The target is a DUF1508 domain-containing protein from Lactobacillus sp. KimC2.

Target sequence: MTTKSKYLIQVTDSENNKVYFEREEKWRLYFSSALFIAKLFDTYEEAEKTAKVVKKSVRKTSKVEITYTKEEKC

Starting minibinder: GPANDAARRPRRVRVELTLDGRPMTVDLELVPGEIVFVTLPAKPGATLTINRVLDPNGNDVPHKVFVGRRKDEDEPTIIFVLQIAAPDDDQ

The predicted pose of the binder on its target:
């Protein structure tokens, strides 16, 4: 079993609906409500770079957060 | 969530699950409130059910779990995402 620290990006709108950053492709950002699809970043710094782009792309009333997580490979 | 909540101590849990009809357990050490992605080897089309999440005393641990899979893995896998409940307050 291998454990690695990872980070993901959560976007919460003003009605408390949550979506997770999935990927950036051809200058488009994709999000999903399914947590298991969320992109897992290796470092906080990489997540932060993307979170800044995400924050510019969502409504100002939306909250963009970087969440710590773990990946366990069995 | 804040990384330094004072009430967050790692807890040992045993996850009882059924993978493609076979009962299995996975032992994890989790910080309450943190999300963990657990990857299991599995054939394409395999099913996964998370049956119970138990502490070392055999008591149920409140939690949230989601099951899914990622296509872009080099080997076939199935994933469950687990978060055990943090204490009610930041105490």
């Amino acid at each position: 079993m291998t454990t690695k620290s990872k980070y993901l990006i959560q976007v919460t709108d003003s009605e408390n609906n949550k979506v997770y950053f999935e990927r950036e492709e051809k200058w488009r950002l994709y999000f999903s409500s399914a947590l298991f699809i969320a992109k897992l970043f290796d470092t906080y710094e990489e997540a932060e770079k993307t979170a800044k782009v995400v924050k510019k792309s969502v409504r100002k009333t939306s909250k963009v957060e970087i969440t710590y997580t773990k990946e366990e490979k069995c | 969530g804040p990384a330094n909540d004072a009430a967050r101590r790692p807890r040992r849990v045993r996850v009882e699950l059924t993978l493609d009809g076979r009962p299995m357990t996975v032992d994890l050490e989790l910080v309450p409130g943190e999300i963990v992605f657990v990857t299991l080897p599995a054939k394409p089309g395999a099913t996964l059910t998370i049956n119970r999440v138990l502490d070392p005393n055999g008591n149920d641990v409140p939690h949230k779990v989601f099951v899914g899979r990622r296509k872009d893995e080099d080997e076939p896998t199935i994933i469950f995402v687990l978060q055990i409940a943090a204490p009610d307050d930041d105490q």

All structures and binding changes described here are computed predictions, not measurements.

We begin with two swaps in the binder, I35L/T77E, and the variant is predicted to bind better. Like the isoleucine before it, the new leucine rests against the target's L35, while its backbone hydrogen-bonds to target T69 and K70. Position 77 has no lasting contact either way. These contacts don't explain the gain, and we can't credit either swap alone. Both go into our working design.

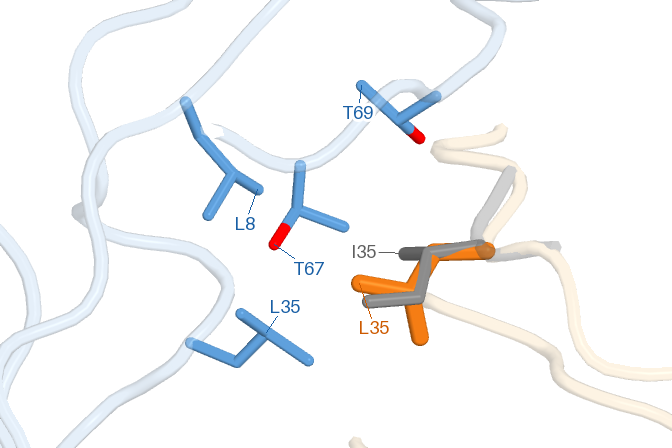
I35L near target L8, L35 and T69, with the old side chain gray, the new one orange and target residues blue. Here and below, any dashes link polar atoms that lie close in one sampled model; only those that persist from model to model count as bonds in the text.

With G68M, predicted affinity decreases sharply. The glycine, on the binder's fifth strand, only grazes target F36, and with methionine there the complex has no reliable predicted arrangement. Perhaps there is no room for a long side chain beside the target's helix. We keep glycine.

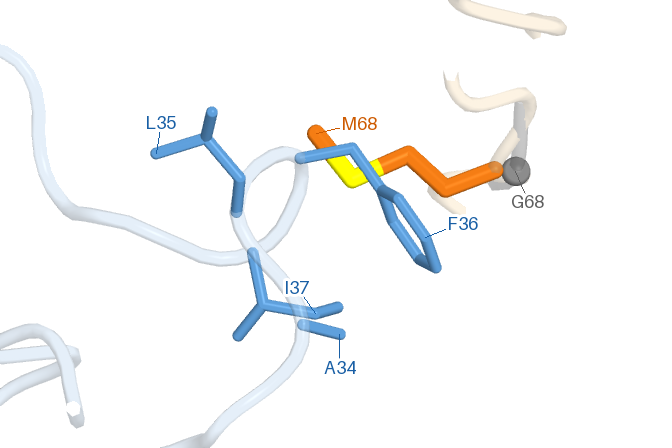
G68M laid onto the earlier design's pose, near target L35, F36 and I37.

V38N is expected to be a much weaker binder. The valine lies against target E72, in the binder's third strand, which pairs backbone to backbone with the target's final strand. With asparagine, no trustworthy pose emerges. Valine suits strands and offers a nonpolar surface, and losing those qualities may unsettle the pairing. Valine stays.

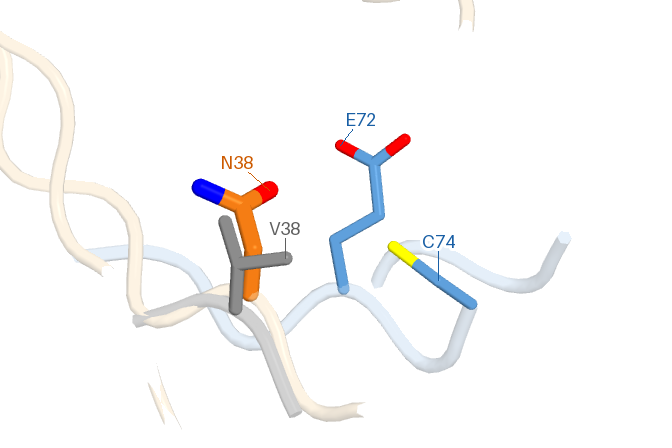
V38N near target E72 and C74.

Next is F66E, on the fifth strand, and it ranks better. The phenylalanine simply leans on target L35. Glutamate contacts target A34, L35 and F36, and hydrogen-bonds to the backbone of the last two. This is where a target helix begins, and exposed backbone NH groups at the start of a helix are natural partners for a carboxylate, which probably explains the gain. F66E joins the working design.

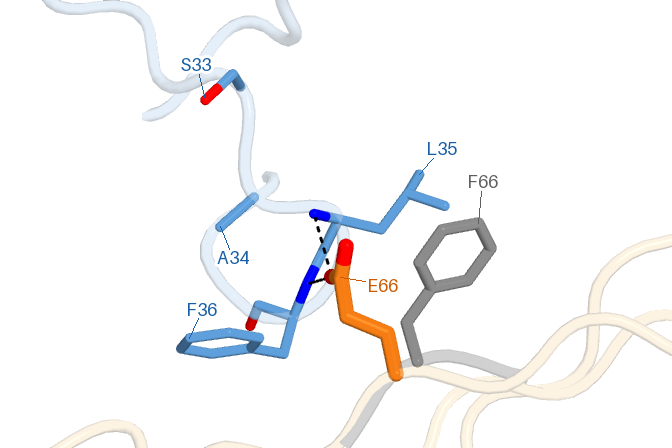
F66E near target A34, L35 and F36.

L40F leaves predicted affinity about the same. Either side chain on the third strand sits against target C74, although in the variant binder V36 loses contact with target E72, and binder T39 with target K73. The ring seems to be tolerated without adding anything, so we keep leucine.

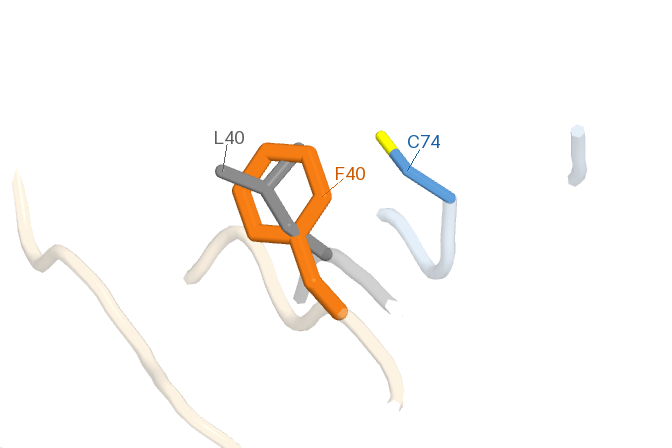
L40F beside target C74.

Now take F37T/T39Y/E66P, which is predicted to bind far worse. In the working design, binder F37 nestles among target L8, L35, L40 and T69, binder T39 continues the strand pairing with target E72 and C74, and binder E66 holds the start of the helix. The variant has no dependable pose. Threonine could leave the hydrophobic patch underfilled, and proline lacks the carboxylate and fits strands poorly, but we can't divide the blame. None of the three is kept.

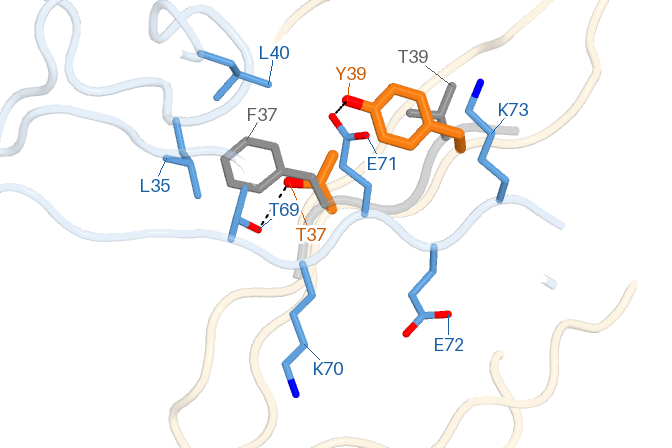
F37T and T39Y near target L35, L40 and the stretch from T69 to K73.

F37I alone also ranks far worse. The phenylalanine covers that leucine-rich patch while its backbone pairs with target K70 and E72, and with isoleucine the binder is no longer placed with any confidence. Being hydrophobic is apparently not enough: the site seems to need the ring's reach and flat shape, which threonine also lacks. F37 remains.

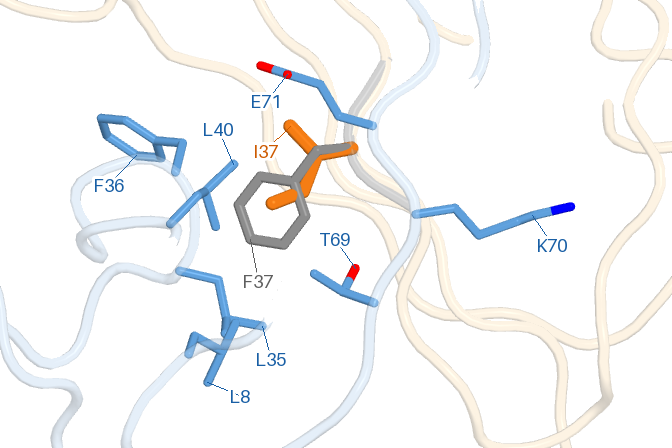
F37I among target L8, L35, F36, L40 and T69.

For E29I/V36I/P41L, predicted affinity falls steeply. Binder position 29 loses its backbone hydrogen bond to target K70. Position 36 still touches K70 but no longer E72, and position 41 gives up its faint contact with target C74. The pose shifts, and binder L28 also comes away from target E72. The losses are spread along the target's final strand, with no single swap isolated, and we discard the set.

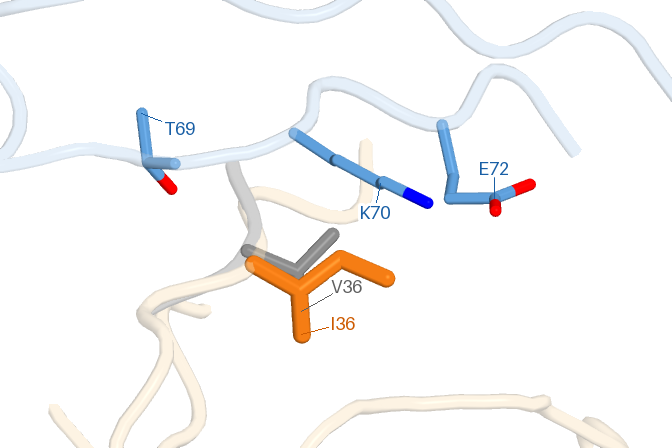
V36I near target T69, K70 and E72.

D27N/T39R/L40F is expected to bind about as well as the working design. Arginine at 39 preserves the backbone pairing and forms a salt bridge with target E71, in place of threonine's contact with K73. Position 27 loses a marginal contact with target M1, phenylalanine at 40 stays on target C74, and binder V36 lets go of target E72. An attractive charge pair need not bring a net gain, and the working design is unchanged.

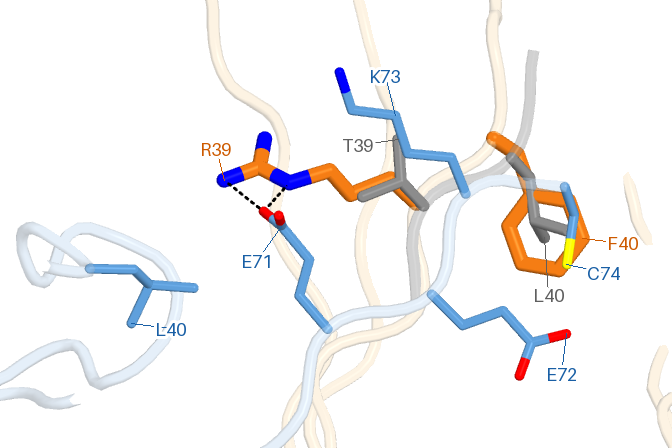
T39R and L40F near target E71, E72, K73 and C74.

The variant L35M/P41L/E66R is expected to be a far weaker binder. It alters the binder's leucine facing target L35, the proline near target C74 and the glutamate at the helix start, and it yields no reliable pose. Arginine is a plausible culprit, since it cannot accept those backbone hydrogen bonds, but the other swaps may contribute. We keep none of them.

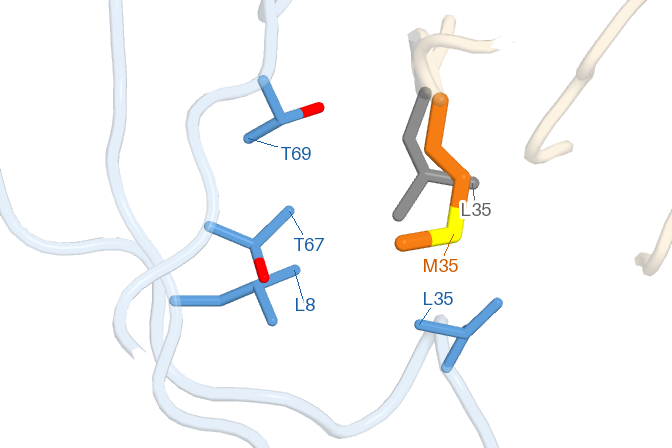
L35M laid onto the earlier design's pose, near target L8, L35 and T69.

With L35V, the binder ranks worse. Valine still touches target L35 and keeps the backbone hydrogen bond to T69, but the backbone pairing with target K70 is gone. The shorter side chain may seat this loop less well where it leads into the third strand. Leucine stays.

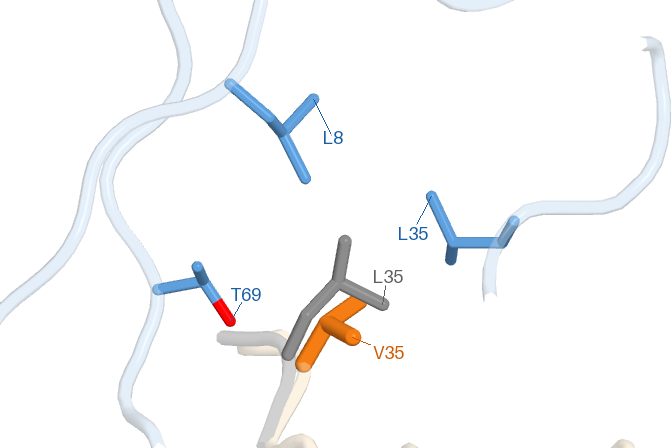
L35V near target L8, L35 and T69.

Predicted affinity increases with D27N/T39R/I79T. Asparagine at 27 brushes target M1, as aspartate does. Arginine at 39 again forms the salt bridge with target E71, this time retaining contact with K73. On the sixth strand, threonine at 79 settles against target F36, which isoleucine only skims. Binder P41 also closes onto target C74, while binder R70 loses a hydrogen bond to the backbone of target A38. Since D27N/T39R brought no predicted gain alongside L40F, I79T may matter, but it is never tested alone. All three enter the working design.

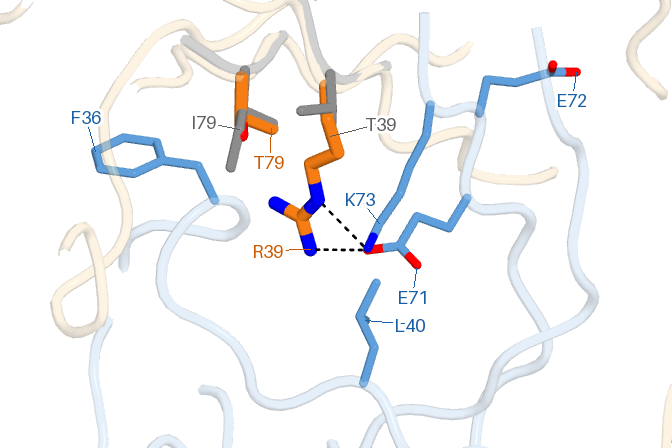
T39R and I79T near target F36, E71 and K73.

R69M/R70K, in a binder loop, ranks about the same. Position 69 stays at the fringe of target F36 and loses its slight contact with I37. Lysine at 70 keeps the contact with F36 and adds target I37, including a hydrogen bond to its backbone. Those additions bring no clear predicted benefit, so both arginines remain.

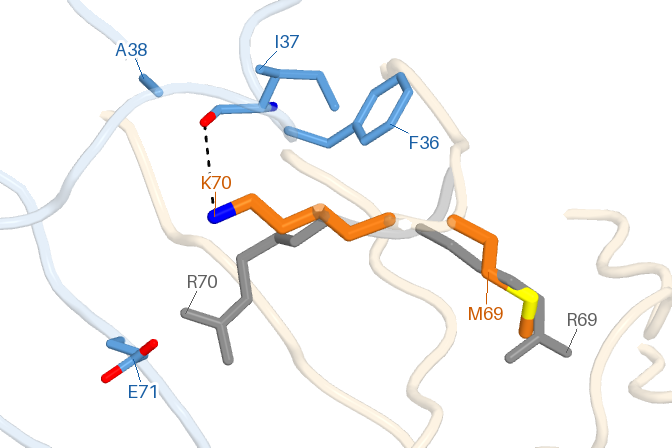
R69M and R70K near target F36, I37 and A38.

V36Y/V81F is predicted to bind much worse. Both rings keep the valines' partners: target K70 for position 36, and target L35 and F36 for position 81. Elsewhere, binder E34 gains a salt bridge with target K70, and binder L35 touches target T69. But binder F37 leaves target L8 and L35 and contacts K6, and binder P41 leaves target C74. The added bulk may pry F37 out of its patch, though we can't say which swap is responsible. Both valines stay.

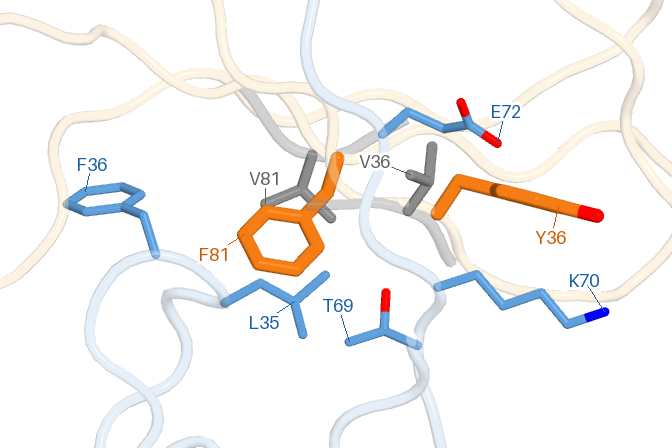
V36Y and V81F near target L35, F36, K70 and E72.

E34D/V38T brings a large decrease in predicted affinity. In the loop before the third strand, the shorter aspartate hardly reaches target Y68, on which glutamate rests. Threonine at 38 still contacts target E72, but the overall pose moves. As with V38N, a polar group at 38 could be the trouble, although the two swaps aren't separated. Neither is carried forward.

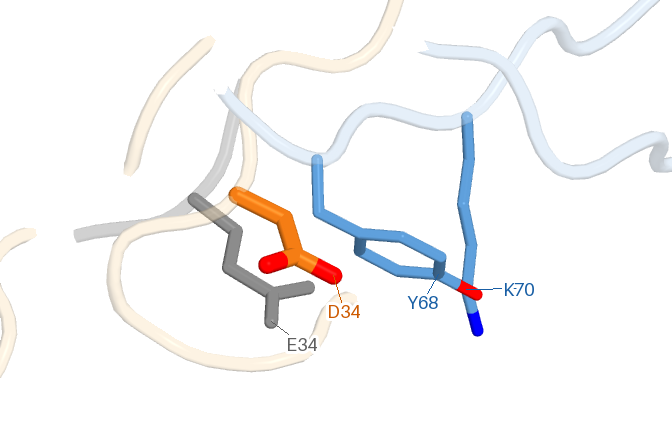
E34D near target Y68 and K70.

D72E makes essentially no difference to predicted binding. Neither acid in this binder loop holds a contact with the target, and the charge is conserved. We keep aspartate.

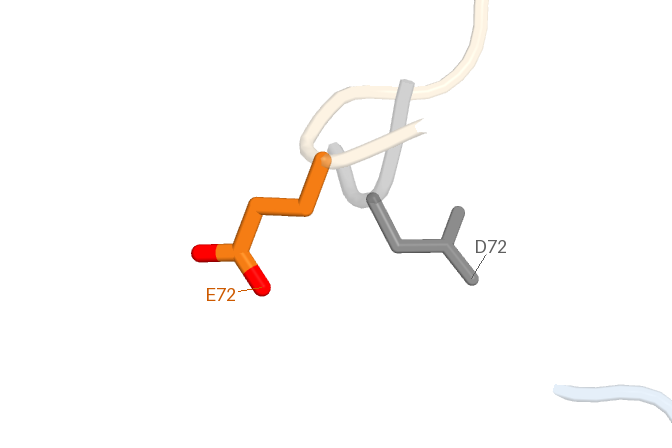
D72E, with no target residue close enough to be drawn.

The best design overall therefore carries D27N/I35L/T39R/F66E/T77E/I79T. It has a confidently modelled interface and is predicted to bind far better than the starting design.

Final sequence: GPANDAARRPRRVRVELTLDGRPMTVNLELVPGELVFVRLPAKPGATLTINRVLDPNGNDVPHKVEVGRRKDEDEPEITFVLQIAAPDDDQ

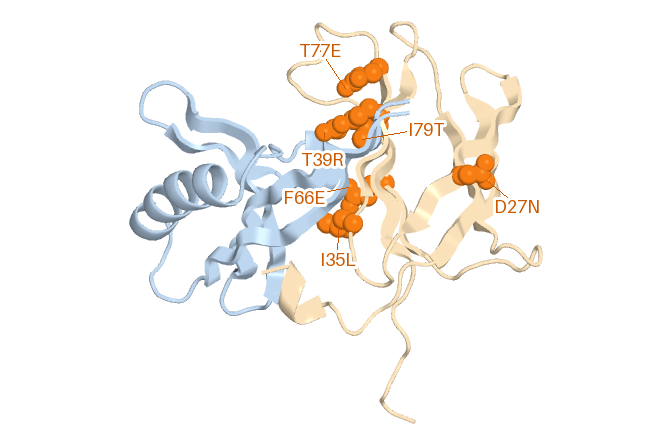
The whole final complex, with the target pale blue, the binder pale orange and side chains that differ from the start as orange spheres.

So what does this target want? The predictions favor a binder strand paired with target K70, E72 and C74, carrying phenylalanine at 37 to cover target L8, L35 and L40. Around that ring, they favor leucine at binder position 35 and valine at 38. Arginine at 39 complements target E71, though its separate benefit is unproven. At the target's helix, they favor glutamate at binder position 66 to accept backbone hydrogen bonds, glycine at 68, and modest side chains, T79 and V81, against target F36.

The predictions argue against shrinking the side chains at binder positions 35 and 37, making 38 polar, putting a long side chain at 68, or placing rings at 36 and 81 together. Sets of swaps that remove the glutamate at 66 or the proline at 41 also rank far worse, while binder positions 40, 69, 70 and 72 appear to tolerate the swaps tried.